Q: An arginine on a strand, beside a largely helical surface, marks this site on an ABM domain-containing protein from Aspergillus. The target sequence is: MSSDAIYNIVKLVPKPGKYDEVVEAFAALAKHIETHEPKTQIYFAIRPEGTDELIIVEKYTDAANLKEHALTQEFKNFSRRLAPCLAQPPEMKRSKFLTGFDGRSKI

The binder is a nanobody, starting from: QLQLVESGGGLVQAGGSLRLSCTASGSTIPMGWFRQGPGKEREFVAVIWWDDGDSYYVDSVKGRFTISRDNAKNTLYLQMNSLKSEDTAVYYCAALSLDDYGMALYWGKGTRVTVSS

The predicted pose of the binder on its target:
């Protein structure tokens, strides 16, 4: 069923004073994806407690979906806005589903 | 298997020029540069997109630095002109691996640039 799905885990570490700018940039991108990139199944950010970091969780239908997303002008705009705000390069962990569930079935 | 080789760093006087290079394997696409100065946090410098060549620079280097790519050699360049002491840093190449399973981001070991006044 999900054998082609691609998961990404991304860690962003904003510079001091830039945390809100990074969140705003991500929120704008996520809104666009939700509306215009329906093949992208998961796209959200969370904050590990006690940190000023963002962990982004992404799920794409397949590698083609991920590639198409990465080539959008909206992703390029996000990357451009983000780059001066980061204390370190993004850490990206491409992953495959291992076990568990990532959404509940509705009955 | 991922190998990123940065080169071109060195000692240069203010006002001078250097060209940095970053060469990667064929499945890995060098895309950008970050730098870390003494006692400072790492910062973004420049990026160039592999599909259309669109490029983007941090404000402090606009008009002085030029990022470019030689697809035949799978090599990324950063031409640095009008160097200032504030450009002193270790410069890191960032590369994207586009394999059958999607994308991953990789970093080189860095090349040191020292700008003397």
């Amino acid at each position: 069923m999900s054998s082609d799905a691609i998961y990404n885990i991304v860690k962003l570490v904003p510079k001091p004073g830039k945390y809100d700018e990074v969140v705003e940039a991500f929120a704008a991108l996520a809104k666009h994806i939700e509306t215009h990139e329906p093949k992208t199944q998961i796209y959200f950010a969370i904050r590990p407690e006690g940190t000023d970091e963002l962990i982004i969780v992404e799920k794409y239908t397949d590698a083609a979906n991920l590639k198409e997303h990465a080539l959008t002008q909206e992703f390029k705009n996000f990357s451009r806005r983000l780059a001066p705000c980061l204390a370190q390069p993004p850490e990206m962990k491409r992953s495959k589903f291992l076990t568990g569930f990532d959404g509940r079935s509705k009955i | 298997q991922l190998q990123l080789v940065e080169s071109g760093g060195g000692l240069v006087q203010a006002g001078g020029s250097l060209r940095l290079s970053c060469t990667a394997s064929g499945s890995t696409i060098p895309m950008g540069w970050f730098r870390q100065g003494p006692g400072k946090e790492r910062e973004f410098v420049a990026v160039i997109w592999w599909d259309d060549g669109d490029s983007y620079y941090v404000d402090s280097v606009k008009g002085r630095f030029t990022i470019s790519r030689d697809n035949a050699k799978n090599t990324l360049y950063l031409q640095m002109n009008s160097l200032k002491s504030e450009d002193t840093a270790v410069y890191y190449c960032a590369a994207l691996s586009l394999d059958d399973y999607g994308m991953a981001l990789y970093w080189g070991k860095g090349t040191r640039v020292t700008v003397s006044s």

How do the two meet?

A: All structures and outcomes here are computed predictions, not measurements. Numbering runs sequentially along each chain, without an antibody scheme.

That arginine, target Arg94, forms a salt bridge with binder Asp99 and lies against binder Tyr101. From the same long binder loop, Met103 reaches target Leu66 and Ala70. Binder aspartates pair with Lys76 and Arg80 on a target helix, while binder Phe34, Arg42 and Trp107 gather around target Pro89.

Q: Taking that binder as the baseline, how would you categorise the substitution Tyr101Glu: affinity-enhancing, reducing or neutral?

A: Predicted to be affinity-enhancing, so it becomes the baseline. The tyrosine rests against target Arg94, whereas the glutamate only grazes that residue and target Ile6. Elsewhere, binder Ile29 gains contact with target Leu71. A negative charge may suit the arginine's surroundings, but no new salt bridge appears, so the contacts leave the gain partly unexplained.

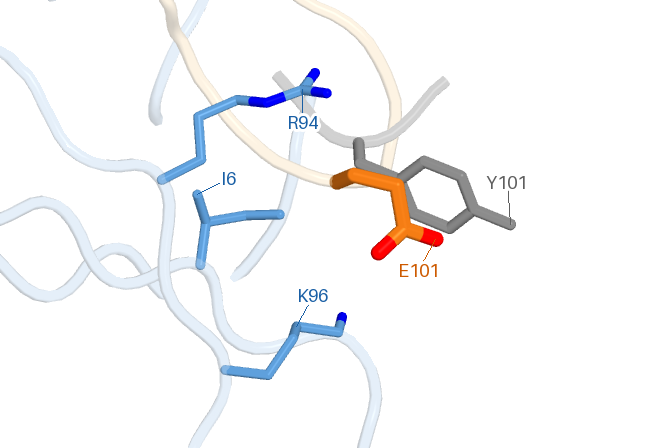
Tyr101Glu is shown near target Ile6, Arg94 and Lys96, with the old side chain gray, the new one orange and target residues blue. These views use one predicted model apiece and draw its polar contacts as dashes; the text follows the consensus of the predictions, so the two can differ.

Q: Would one anticipate a variant with Ile29Val, Gly102Glu and Ala104Gln to bind less well than the baseline?

A: Yes, weaker binding is predicted, and the baseline stays. Binder Glu102 settles against target Arg94 and binder Glu101 gains a backbone hydrogen bond to it, but binder position 104 loses its contact there and Asp99 its salt bridge. The shorter Val29 no longer reaches target Leu71, and binder Arg42 and Leu98 leave target Pro89 and Leu66, respectively. No single substitution can be blamed.

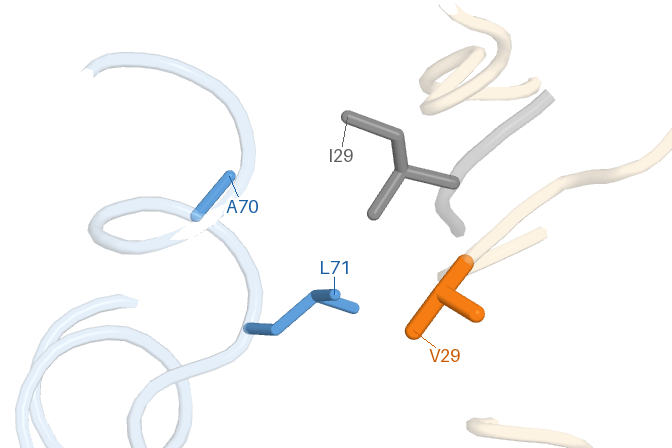
Ile29Val is shown with target Ala70 and Leu71.

Q: How would you classify Asp51Gln, Glu101Leu and Ala104Trp together: enhancing, neutral or detrimental?

A: Strongly detrimental to predicted affinity, with no reliable placement of the binder. In the baseline, Asp51 pairs with target Lys76, while Glu101 and Ala104 sit by target Arg94. Removing acids and adding bulk beside these basic residues could be costly, but the effects cannot be separated.

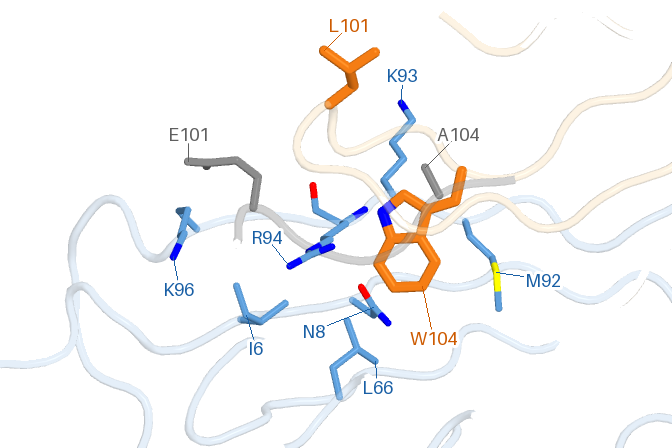
Ala104Trp and Glu101Leu are shown with target residues including Ile6, Leu66, Met92 and Arg94.

Q: Does the Trp49Glu variant lose affinity?

A: Yes, a large loss is predicted, and how the variant would sit is uncertain. Binder Trp49 lies against target Lys76 and Ser79. Although an acid could pair with lysine, it probably cannot replace the broad surface that the ring lays on this helix.

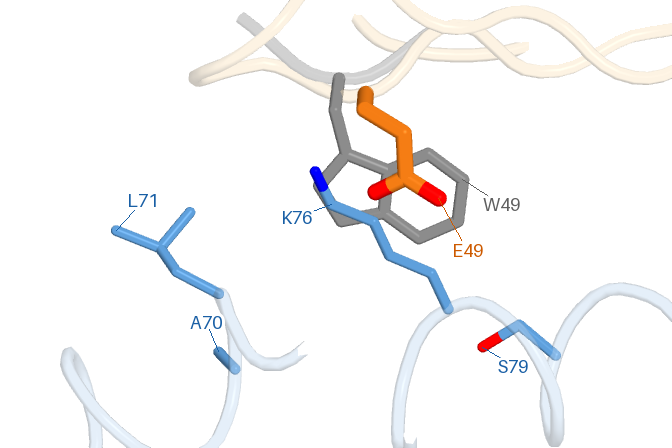
Trp49Glu is laid onto the earlier design's pose, with target Ala70, Leu71, Lys76 and Ser79.

Q: Would leaving out the variant with Asp51Tyr, Gly102Asp and Ala104Gln mean missing a better binder?

A: No, predicted binding declines. Binder position 51 trades its salt bridge with target Lys76 for packing against target Leu71, and the new residues at 102 and 104 only brush target Arg94. Binder Asp99 loses its salt bridge, and binder Leu98 and Met103 lose target Leu66 and Met92, respectively. Both variants with an acid at 102 and glutamine at 104 thus seem to unsettle the loop.

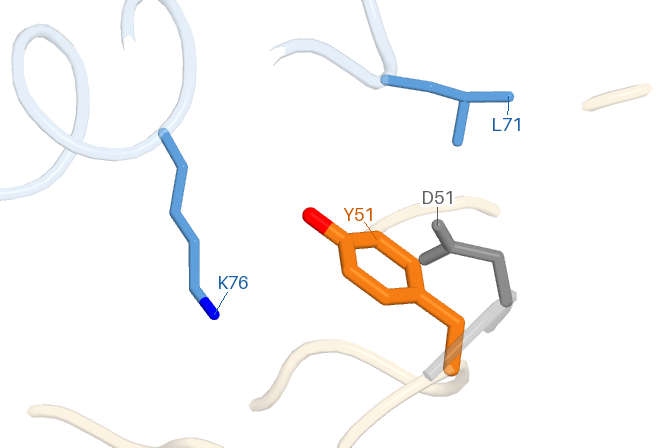
Asp51Tyr is shown with target Leu71 and Lys76.

Q: Is Asp100Tyr affinity-enhancing, reducing or neutral?

A: Affinity-reducing, by prediction. Binder Asp100 only skims target Ile6 and Ala63, and the variant has no dependable bound arrangement, so contacts do not explain the decline. A small polar residue may simply suit this part of the loop better than a large ring.

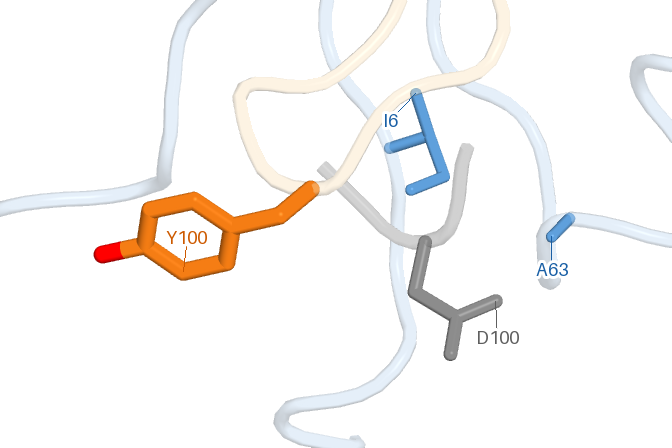
Asp100Tyr is laid onto the earlier design's pose, with target Ile6 and Ala63.

Q: Would one anticipate weaker binding from Pro30Arg, Ser55Thr and Ala104Ser together?

A: No, much better binding is predicted, and all three join Glu101 in the baseline. Binder Arg30 hydrogen-bonds to target Ser79, where proline has no lasting contact. Binder position 55 goes from grazing target Arg80 to a backbone hydrogen bond with it, and Ser104 turns simple packing against target Arg94 into a hydrogen bond.

Binder Tyr56 also gains target Ala83, although binder Trp49 leaves target Ser79 and Asp51 loses its salt bridge. Better polar pairing plausibly outweighs those losses, but the credit belongs to the set.

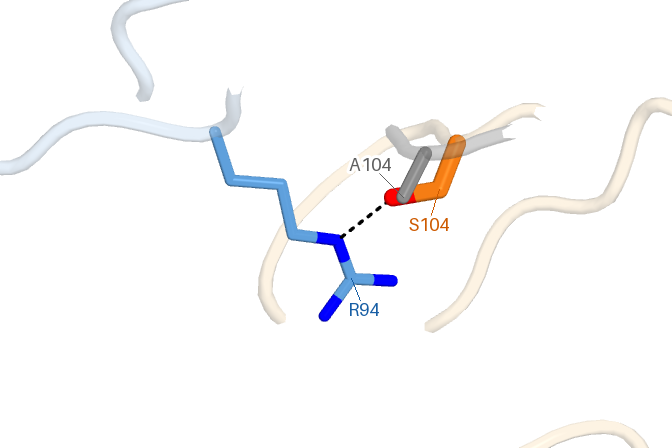
Ala104Ser is shown with target Arg94.

Q: Is the combination of Trp49Glu, Asp54Ser and Met103Leu enhancing, neutral or detrimental?

A: Detrimental to modelled affinity, so it is not kept. Binder Glu49 touches target Lys76 but lacks the tryptophan's contact with target Arg80. Binder Ser54 offers a hydrogen bond to Arg80 in place of salt bridges to both, and Leu103 exchanges target Phe75 for Ala70.

Binder Asp51 regains its salt bridge, but Thr55 loses its hydrogen bond, and binder Tyr56 and Leu96 part from target Ala83 and Phe75, respectively. Any of the substitutions could contribute.

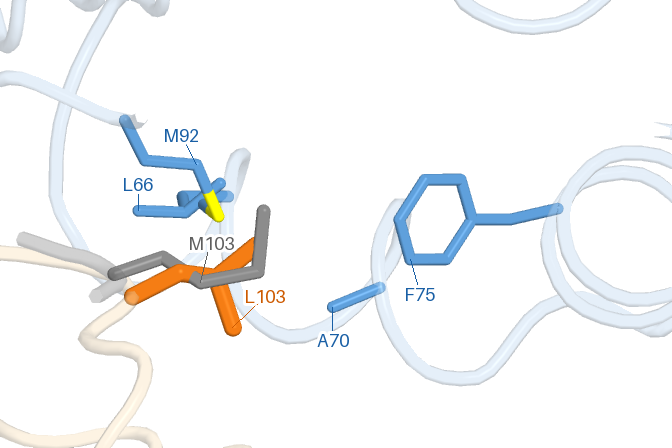
Met103Leu is shown with target Leu66, Ala70, Phe75 and Met92.

Q: Does the Gly102Tyr variant lose affinity?

A: Yes, computed affinity falls sharply. The glycine's backbone hydrogen bond to target Arg94 gives way to a glancing contact. Binder Asp54 loses target Lys76 and Thr55 its bond to target Arg80, though binder Trp49 and Met103 pick up target Ser79 and Lys67, respectively. Such scattered changes suggest that making room for the ring shifts the binder.

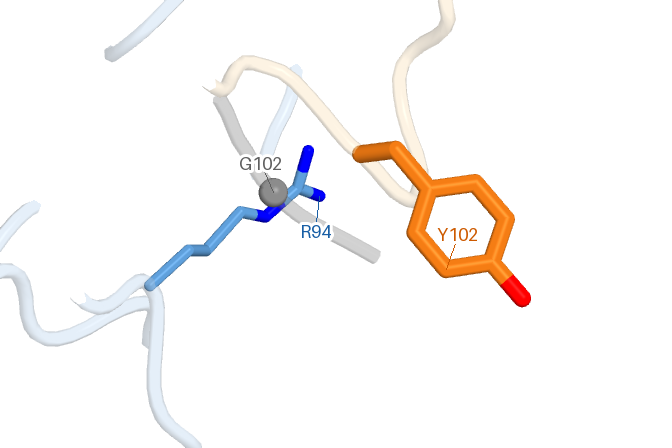
Gly102Tyr is shown with target Arg94, the old binder laid onto the new pose.

Q: Would leaving out Arg30Asn mean missing a better binder?

A: No, it is expected to bind about the same, and Arg30 stays. The hydrogen bond to target Ser79 disappears, as does binder Thr55's to target Arg80, while binder Trp49 returns to Ser79. The arginine's hydrogen bond therefore looks dispensable.

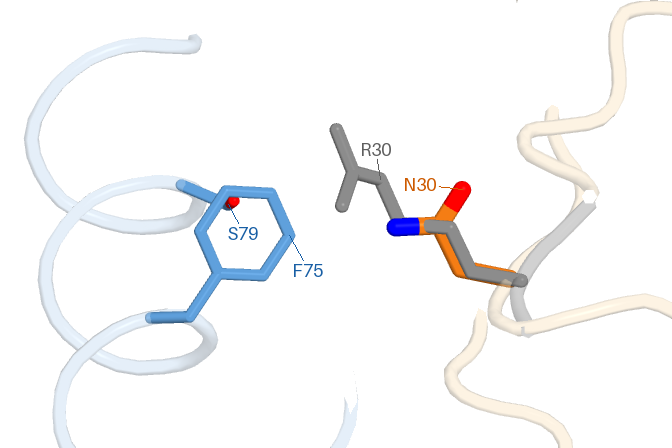
Arg30Asn is shown with target Phe75 and Ser79.

Q: How would you categorise Asp51Ser: affinity-enhancing, reducing or neutral?

A: Affinity-enhancing in the predictions, and it enters the baseline. Neither the aspartate, by this stage, nor the serine keeps steady contact with the target, so contacts give no explanation. One possibility is that removing an unpaired charge eases repulsion near binder Asp52 and Asp54.

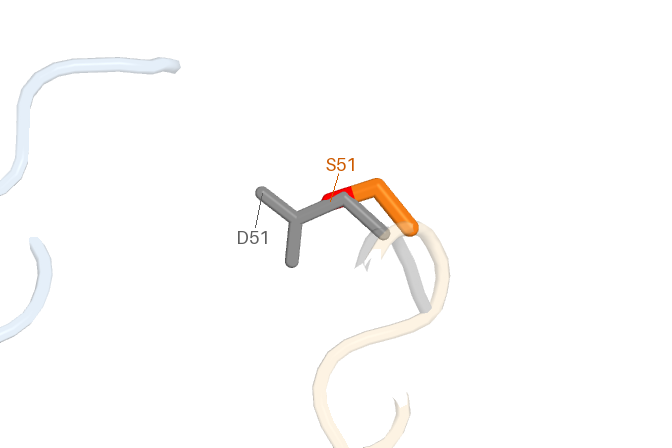
Asp51Ser is shown with no target residue close enough to be drawn.

Q: Would one anticipate Ile29Trp to bind less well than this baseline?

A: Yes, far weaker binding is predicted, with no trustworthy placement on the target. Binder Ile29 only brushes target Ala70, but light contact need not mean spare room. Tryptophan may crowd the interface or distort its own loop.

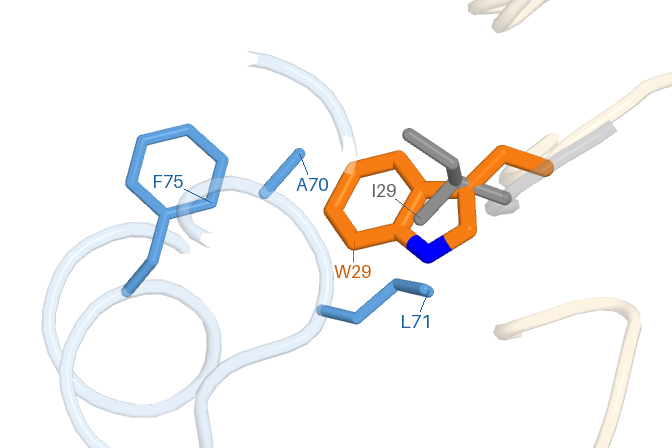
Ile29Trp is shown with target Ala70, Leu71 and Phe75.

Q: How would you classify Arg30Gly: enhancing, neutral or detrimental?

A: Detrimental to predicted binding. The hydrogen bond to target Ser79 goes, binder Trp49 slips from target Arg80 to Ser79, and binder Tyr56 leaves target Ala83. Since asparagine gives up the same hydrogen bond without evident cost, glycine's extra backbone flexibility is a likelier cause.

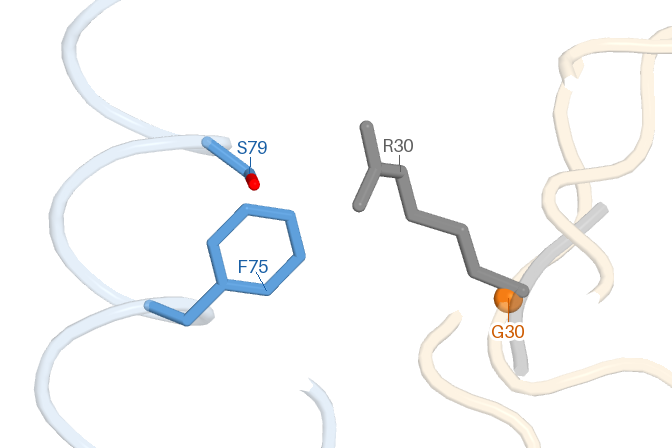
Arg30Gly is shown with target Phe75 and Ser79.

Q: Does the Gly102Ile variant lose affinity?

A: Yes, the predicted loss is large, and no convincing bound arrangement emerges. In this baseline, Gly102 lies lightly against target Ile6, Leu66 and Arg94. Together with the tyrosine result, this suggests a tight space or a backbone shape that favors glycine.

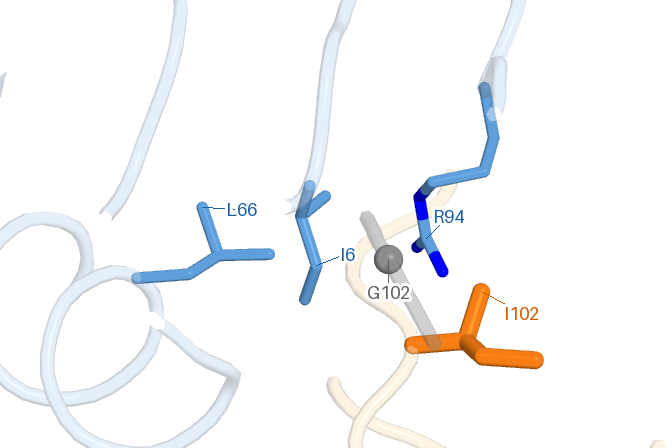
Gly102Ile is shown with target Ile6, Leu66 and Arg94.

Q: Would leaving out Met103Leu, as a single substitution, mean missing a better binder?

A: No, modelled binding declines steeply. Leucine keeps target Leu66 and Met92 but loses target Phe75, while binder Ile29 gains target Leu71. Methionine's longer, unbranched chain probably fits this hydrophobic patch better. The earlier combination containing Met103Leu suffers less against its own baseline, a hint that effects do not simply add.

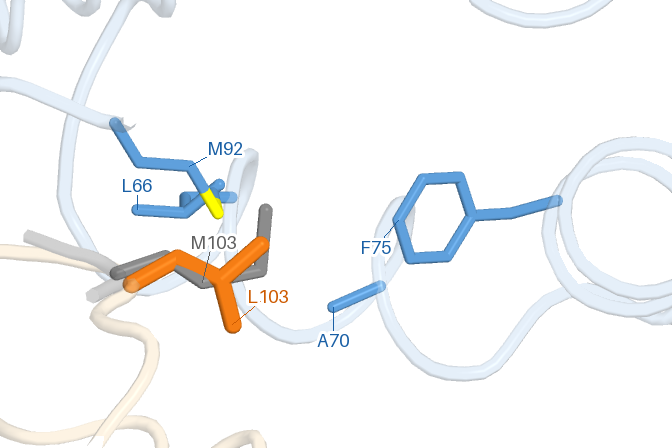
Met103Leu is shown with target Leu66, Ala70, Phe75 and Met92.

Q: Is Glu101Asp affinity-enhancing, reducing or neutral?

A: Predicted to be strongly affinity-reducing. Binder Glu101 only grazes target Ile6, Arg94 and Lys96, and aspartate actually gains a backbone hydrogen bond to Arg94, so the contacts do not account for the loss. Charge alone seems insufficient; the shorter side chain may hold it in a less favorable place.

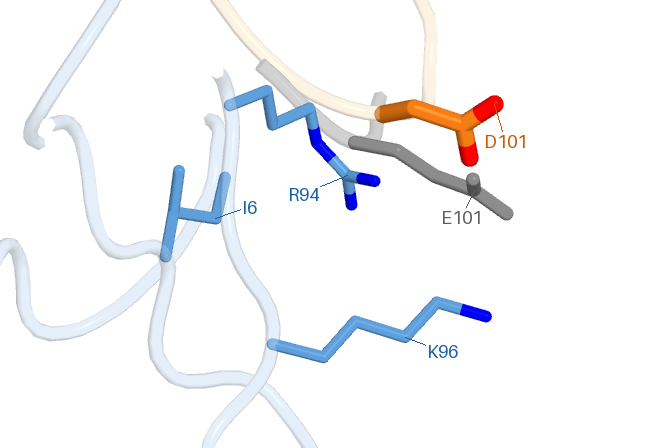
Glu101Asp is shown with target Ile6, Arg94 and Lys96.

Q: Which design comes out best overall?

A: The one carrying Pro30Arg, Asp51Ser, Ser55Thr, Tyr101Glu and Ala104Ser, which is predicted to bind far better than the start and has a confidently modelled interface. Its sequence is: QLQLVESGGGLVQAGGSLRLSCTASGSTIRMGWFRQGPGKEREFVAVIWWSDGDTYYVDSVKGRFTISRDNAKNTLYLQMNSLKSEDTAVYYCAALSLDDEGMSLYWGKGTRVTVSS

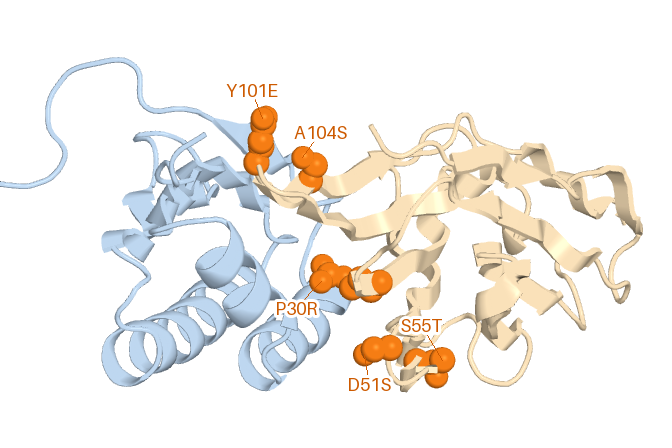
The whole final complex is shown with the target pale blue, the binder pale orange and side chains that differ from the start as orange spheres.

Q: What does this target want from a binder?

A: The predictions favor a flexible hydrophobic methionine at binder position 103, against target Leu66, Phe75 and Met92. Facing target Lys76 and Arg80, they favor a broad ring at binder position 49 and acids at 52 and 54, with neutral serine at 51. Binder Phe34, Arg42 and Trp107 cover target Pro89, and binder Phe44 and Tyr56 meet target Ala83, though no variant tests them.

Around target Arg94, the favored binder loop keeps the Asp99 salt bridge, glutamate at 101 and glycine at 102. The hydrogen-bonding binder residues Arg30, Thr55 and Ser104 are favored as a group, with asparagine about as good at 30.

In the binder, the predictions argue against large rings at 29 and 100, bulk at 102, glycine at 30 and glutamate at 49. They also disfavor two swaps that look conservative: aspartate at 101 and leucine at 103.